The target was an HD domain-containing protein from Enterococcus.

Target sequence: MNAIEKRIQFLVEADKLKSILRQSTLIYDRNQRENDAEHTWHLTLCALLLAEHVATEGQVDLLRALKMLIIHDMVEIEAGDTYCYDEAGYLDKVQREREAATSLFSTLPSEQYDEFMALWEEFEEMATVEAKYAAAIDRLQPVLQIYYCDGNTWLENNIDVERELKRNEVIKEIMPEVWDYVRKLIDDAVNKGWLKQ

Starting minibinder sequence: GLSAADQAFLKAVKGNRLPDIDVDDPDDLEEQLAKAEANLAKVEAKLAELEKNGADDDDYMQFRIARYDLKWLIRQIKKFLKEAAQ

Here is the predicted structure of the unmutated complex.
């Protein structure tokens, strides 16, 4: 296949994200689970609107952060969900997600494979300001989604506040003013009984 | 097309998976690190050869995949070596 054909086939494969359902529901249609494509679109909008709130010296490469967000969940086409409490299960999960990324992105032309693997690895390592910003956005969006669905997903999964705060620590680090808003929502959710203490 | 030796090498590289390494054993980590670094050097040399000879993208891609997998594996091993030194 030539480069155009490889890219078109990748776009065809990416359509599968529209069928991968998340736990959260749509704010204005609570009978409908959000899919990975809807989630990804909403993440990119969040990243466009909130970039000025990043607490860092110098400029954030917004395009790089957007690229990471667009591709980060694509491994779910092949990997599926794995939940693990032990280190052996964790290493297997890490390896399987890596294998999924390789299998998926290697269908692209080789230079684009290099780019997508680098972006995916940067996002997973969460060491650069761009990756931390992308991760913060990826944490923030579900908090907003669930809060404005009256805490339904938190209630259904019996989520405690300590676990929610821990998961969202990157927001505090990279966007402290946005964290102030998120903290108010979490406190209100606890008061309403949506998050367990 | 890739030679039989190249195919055997790529298969061996793919067979070196993170879950098969004893991450609590510094001697195993050091052994696996040395092996991965040696393999990465071979992959880099092969990529340079393929680029110079104008190999097609599909042959080049197989060694690009191996390079990324080895670089990733090396980073993981180094992280565990740092933790084991505690």
């Amino acid at each position: 296949m030539n480069a155009i054909e490889k890219r078109i086939q990748f776009l065809v494969e990416a359509d599968k994200l529209k069928s991968i359902l998340r736990q959260s529901t749509l704010i204005y249609d609570r009978n409908q689970r959000e899919n990975d494509a809807e989630h990804t679109w909403h993440l990119t909008l969040c990243a466009l609107l909130l970039a000025e709130h990043v607490a860092t010296e110098g400029q954030v490469d917004l395009l790089r952060a957007l690229k990471m967000l667009i591709i980060h969940d694509m491994v779910e086409i092949e990997a599926g969900d794995t939940y693990c409490y032990d280190e052996a299960g964790y290493l297997d999960k890490v390896q399987r997600e890596r294998e999924a990324a390789t299998s998926l992105f290697s269908t692209l032309p080789s230079e684009q494979y290099d780019e997508f693997m680098a972006l995916w690895e940067e996002f997973e390592e969460m060491a650069t300001v761009e990756a931390k910003y992308a991760a913060a956005i990826d944490r923030l969006q579900p908090v907003l989604q669930i809060y404005y669905c009256d805490g339904n997903t938190w209630l259904e999964n019996n989520i405690d506040v300590e676990r929610e705060l821990k998961r969202n620590e990157v927001i505090k680090e990279i966007m402290p003013e946005v964290w102030d808003y998120v903290r108010k929502l979490i406190d209100d959710a606890v008061n309403k009984g949506w998050l367990k203490q | 097309g890739l030679s039989a030796a190249d195919q055997a090498f790529l298969k061996a590289v793919k067979g070196n998976r993170l879950p098969d390494i004893d991450v609590d054993d510094p001697d195993d980590l050091e052994e696996q690190l040395a092996k991965a670094e040696a393999n990465l050097a071979k992959v880099e040399a092969k990529l340079a050869e393929l680029e110079k000879n104008g190999a097609d993208d599909d042959d080049y891609m197989q060694f690009r995949i191996a390079r990324y997998d080895l670089k990733w594996l090396i980073r993981q091993i180094k992280k565990f070596l740092k933790e084991a030194a505690q």

Nothing was measured in a laboratory: every structure and every effect described here was a computed prediction.

The first round introduced Q76L/K79G into the binder's third helix, where Q76 had grazed target E125 and K79 had formed a salt bridge with it. The pair was expected to make little difference, and the starting design remained the parent sequence. Neither new residue kept a steady contact with the target, which suggested that this salt bridge was dispensable.

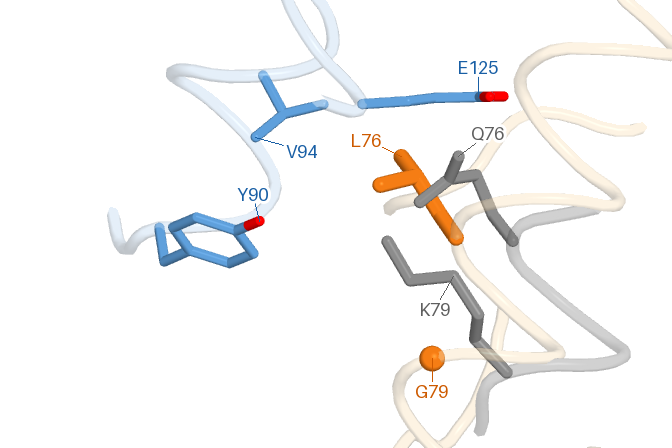
Q76L/K79G near target Y90, V94 and E125, with old side chains in gray, new ones in orange and target residues in blue. These views use one predicted model apiece and draw its polar contacts as dashes; the text follows the consensus of the predictions, so the two can differ.

Round two made R64N/R67K in the same helix. Both arginines had formed salt bridges with target D114, and R64 had also rested against target S110. The change was expected to help, and both mutations entered the parent sequence. N64 hydrogen-bonded to D114, while K67 had no steady partner. A short amide may have suited this site better than a long, flexible arginine, although the two mutations could not be separated.

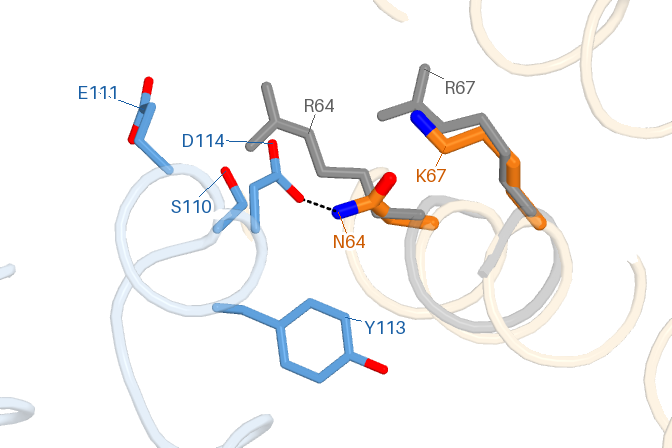
R64N/R67K beside target S110, Y113 and D114.

In round three, Y60I replaced a third-helix tyrosine that lay against target S110. It was expected to hurt and was dropped. The isoleucine only brushed S110, and binder N64 lost its hydrogen bond to target D114, although binder K67 and Y68 gained interactions with that aspartate. The aromatic ring probably offered a reach that the shorter, branched side chain lacked.

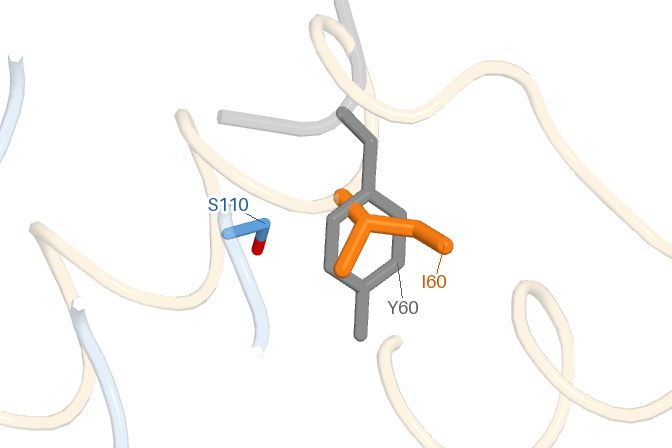
Y60I next to target S110.

Round four combined a loop mutation with a helix mutation, P19A/Y68W. P19 had nestled against target L91, D92 and Q95. Y68 had contacted target Y113, D114 and M117, with a hydrogen bond to D114 and a backbone hydrogen bond to target R98. Together they were expected to hurt badly, so the parent sequence stood. The binder could not be placed reliably on the target, leaving no contacts to show which mutation was responsible.

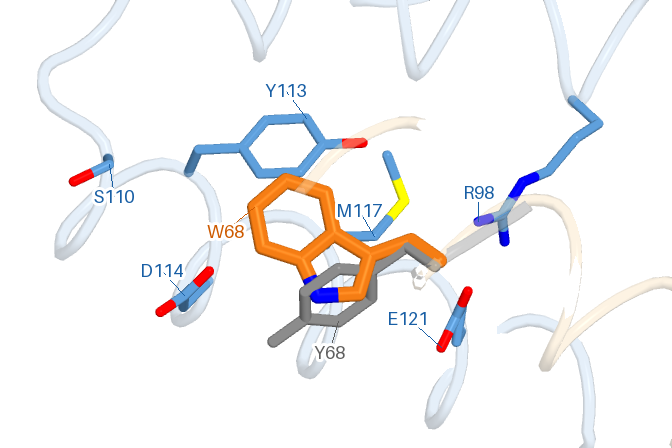
Y68W, with the variant laid onto the earlier pose, among target R98, Y113, D114 and M117.

M61Q/A84L followed in round five. In the third helix, M61 had leaned on target S106, S110 and Y113, whereas A84 had no lasting contact. This pair was expected to help greatly and was carried forward. Q61 stayed against S110 and Y113 and added hydrogen bonds to the target backbone at S106 and L108, while L84 remained unengaged. Glutamine, similar in length to methionine, can satisfy exposed backbone groups with its amide. That was the likelier source of the gain, though M61Q was never tested alone.

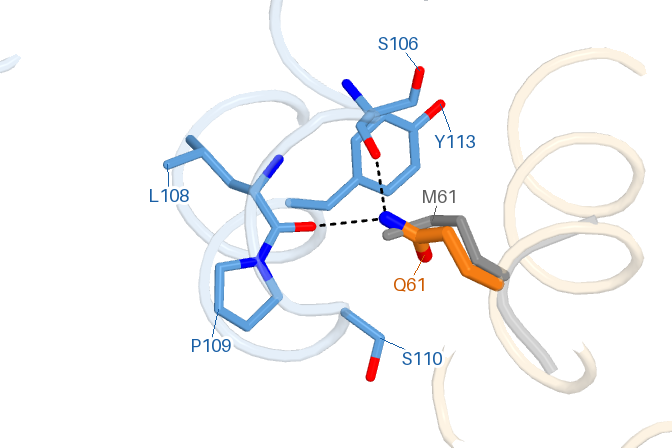
M61Q beside target S106, L108, S110 and Y113.

Round six tried P19H/Q61T, altering the proline that touched target L91, D92 and Q95 and the glutamine that bonded to the target backbone. The variant was set aside, as the mutations were expected to hurt severely. No trustworthy arrangement of the complex emerged. Threonine may have been too short to reach the backbone, or histidine may have disturbed the loop.

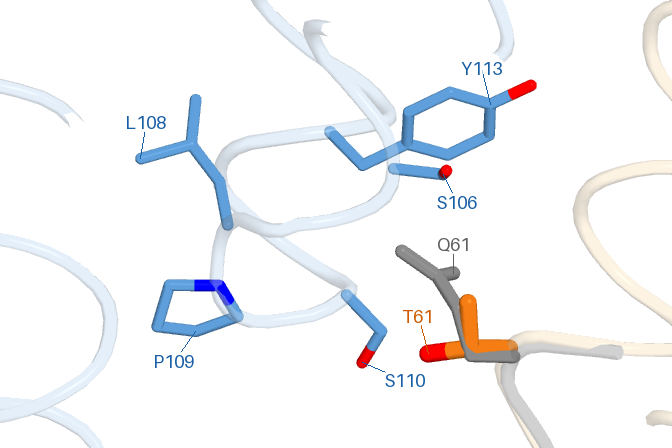
Q61T near target S106, L108, S110 and Y113.

In round seven, A38K/I65R changed a second-helix alanine with no steady target contact and a third-helix isoleucine that sat against target S106 and Y113. The expected effect was about neutral, and the parent sequence was retained. K38 found no partner, and R65 lay against target T102 and S103. Binder D69 lost its salt bridge to target R98, while binder R17 gained one to target D92, so gains and losses may have cancelled.

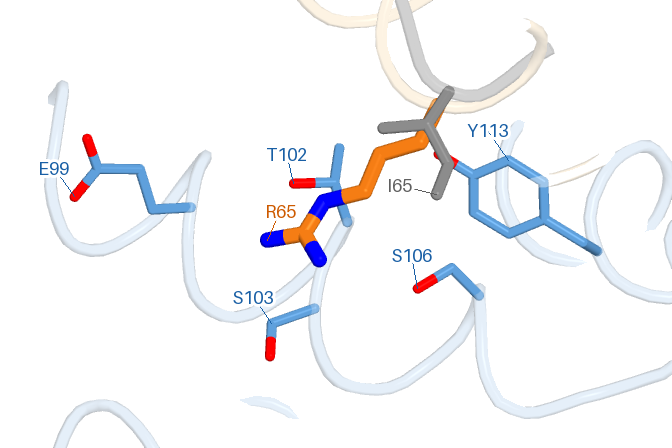
I65R among target T102, S103, S106 and Y113.

Round eight exchanged two arginines through R17M/R75V. In the loop, R17 had touched target Q95 and paired with target E99; in the third helix, R75 had paired with target E121 while lying near the like charge of target R98. The exchange was expected to hurt and was not kept. M17 merely skimmed Q95, and V75 made no steady contact. Binder L18 also lost its backbone hydrogen bond to Q95, and binder P19 drew away from target L91 and D92. Losing the salt bridges and loosening the loop apparently outweighed any relief from repulsion.

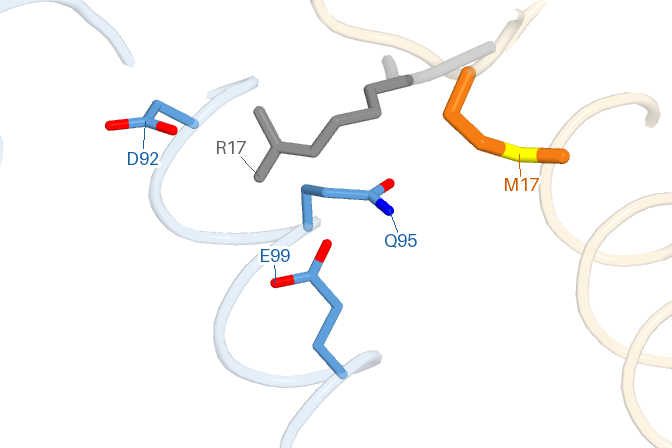
R17M near target D92, Q95 and E99.

W72Q, in round nine, replaced a third-helix tryptophan that had spread across target V94, Q95 and R98. On its own, this mutation was expected to hurt greatly, and the tryptophan stayed. Q72 touched only R98, and the binder's loop lost contacts with target L91 and Q95. The broad indole ring probably both covered the target helix and helped to seat the loop against it.

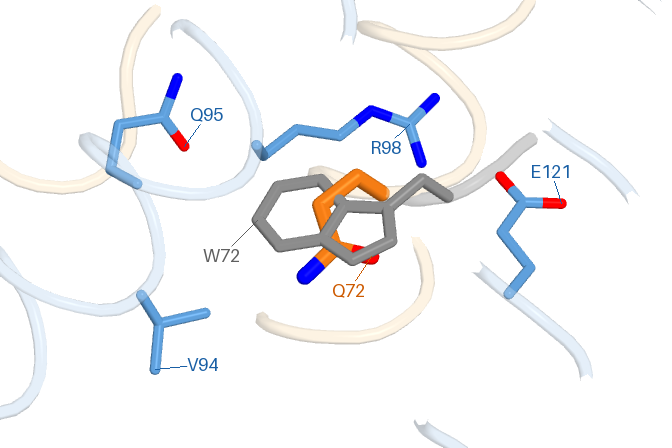
W72Q facing target V94, Q95 and R98.

Round ten brought Q61I/Y68K. Q61 had bonded to the target backbone at S106 and L108, and Y68 had covered target Y113, D114 and M117. These mutations were expected to do serious harm and were discarded. The predicted complex was too uncertain for its contacts to be read. In principle, isoleucine's side chain could not supply the hydrogen bonds, and lysine would replace a flat ring with a positive charge near target R98.

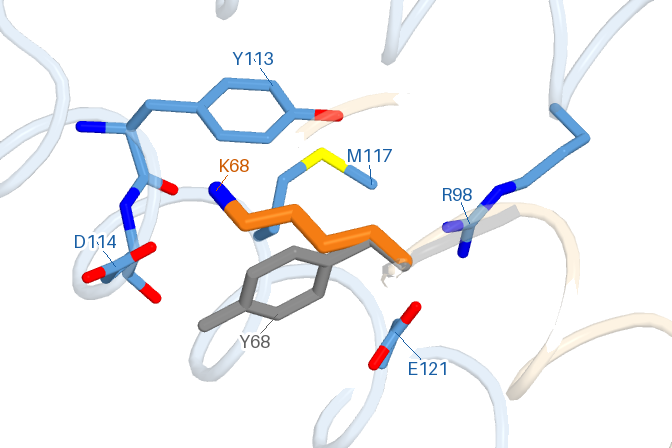
Y68K, with the variant laid onto the earlier pose, near target R98, Y113, D114 and M117.

Round eleven tested P19E alone, at the loop position that met target L91, D92 and Q95. Glutamate there was expected to hurt, so the parent sequence kept its proline. E19 put a negative charge close to D92 and did not reproduce the packing. Repulsion was a plausible cause, as was the loss of the proline's compact, rigid ring.

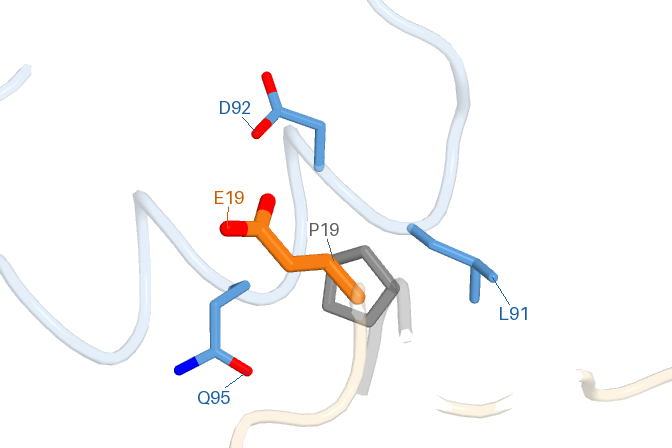
P19E beside target L91, D92 and Q95.

In round twelve, Q61E/Y68F removed the amide that had bonded to the target backbone and the hydroxyl of the tyrosine that had bonded to target D114. Though similar in shape, the replacements were expected to hurt heavily and were rejected. F68 kept the ring's packing but not the bond to D114. E61 gave up the backbone bonds for a salt bridge with target K6, while binder D57 lost its own bridge to K6 and its hydrogen bonds to target S110. The new carboxylate may have displaced D57, but the missing hydroxyl could also have contributed.

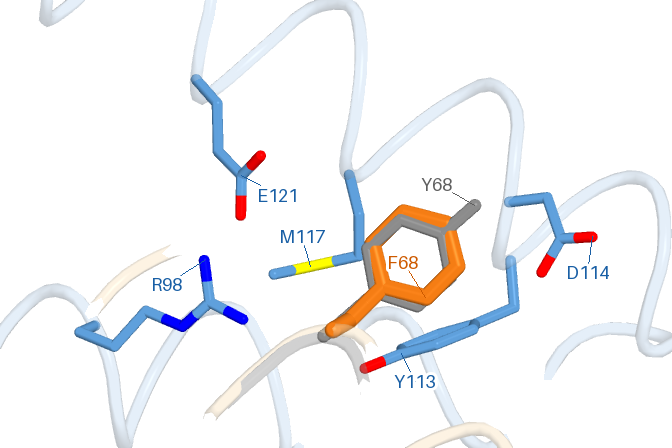
Y68F among target R98, Y113, D114 and M117.

Round thirteen made N64T, at the asparagine that hydrogen-bonded to target D114. This single mutation was expected to hurt markedly and went no further. T64 rested against target Y113 without the hydrogen bond, and binder D57, Y60 and Y68 lost contacts with target S110 or Y113. A shorter, branched side chain seemed unable to reach D114 and may have shifted this stretch of the helix.

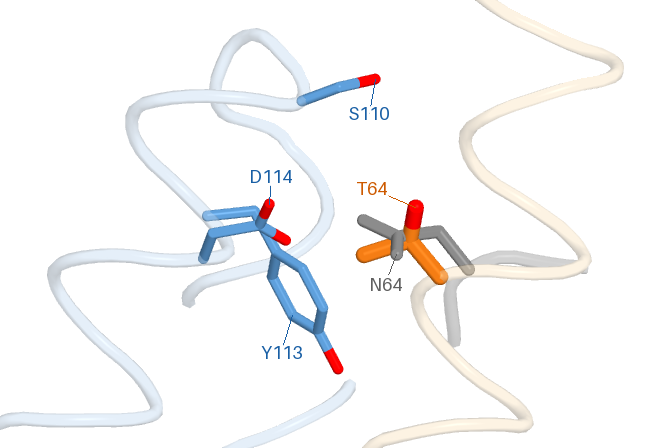
N64T near target S110, Y113 and D114.

N64H/D69F, in round fourteen, changed the same partner of target D114 along with a third-helix aspartate that had formed a salt bridge with target R98 and a hydrogen bond with target T102. The expected harm was large, and the parent sequence was unchanged. No dependable placement was found. Bulky rings may have fitted poorly where small polar groups had been, but neither could be blamed individually.

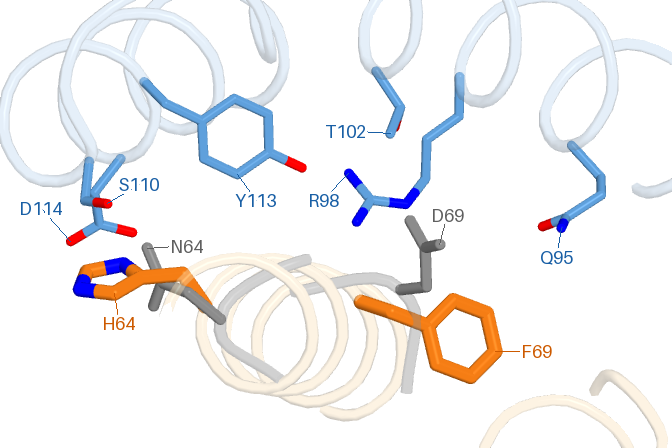
N64H/D69F with target R98, T102, Y113 and D114.

Round fifteen applied Y68W by itself to the tyrosine lying over target Y113, D114 and M117. It was expected to help and joined the parent sequence. W68 preserved that packing, a hydrogen bond to D114 and the backbone hydrogen bond to target R98, and it extended to target A118 and E121. The indole probably covered more surface while still offering a hydrogen-bond donor. This cast suspicion on P19A in round four, although the parent sequence had changed in between.

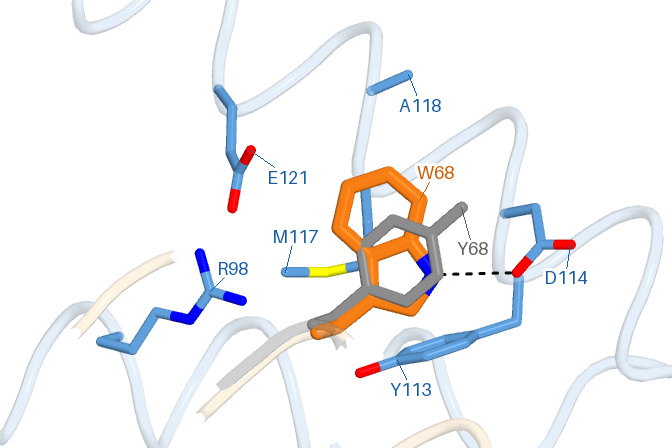
Y68W among target R98, Y113, D114, M117, A118 and E121.

The best design carried M61Q/N64/K67 region changes from the retained rounds, in full M61Q/R64N/R67K/Y68W/A84L. Together these mutations were expected to help greatly relative to the start, and the interface was predicted with confidence.

Final sequence: GLSAADQAFLKAVKGNRLPDIDVDDPDDLEEQLAKAEANLAKVEAKLAELEKNGADDDDYQQFNIAKWDLKWLIRQIKKFLKELAQ

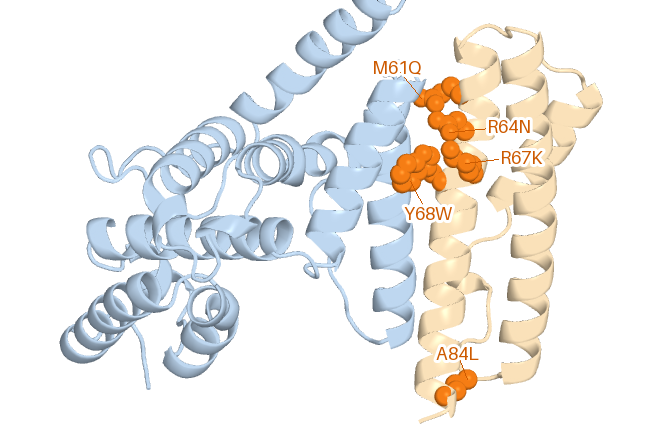
The whole final complex, with the target in pale blue, the binder in pale orange and the side chains that differ from the start as orange spheres.

Against this target, the predictions favored a binder helix that combined broad aromatic rings with well-placed neutral amides. Tryptophan suited binder position 72, over target V94, Q95 and R98, and position 68, where it both packed and bonded to target D114. Asparagine at 64 also served D114, and glutamine at 61 reached the target backbone at S106 and L108, though its support came only from paired mutations. The predictions further favored keeping binder Y60 and the loop's P19 and, less certainly, the salt bridges of binder R17, D69 and R75. They disfavored smaller side chains at 60 and 72, threonine at 64, an acid at 19 beside target D92, and every variant that gave up Q61. Binder positions 38, 65, 76 and 79 appeared tolerant of the substitutions tried.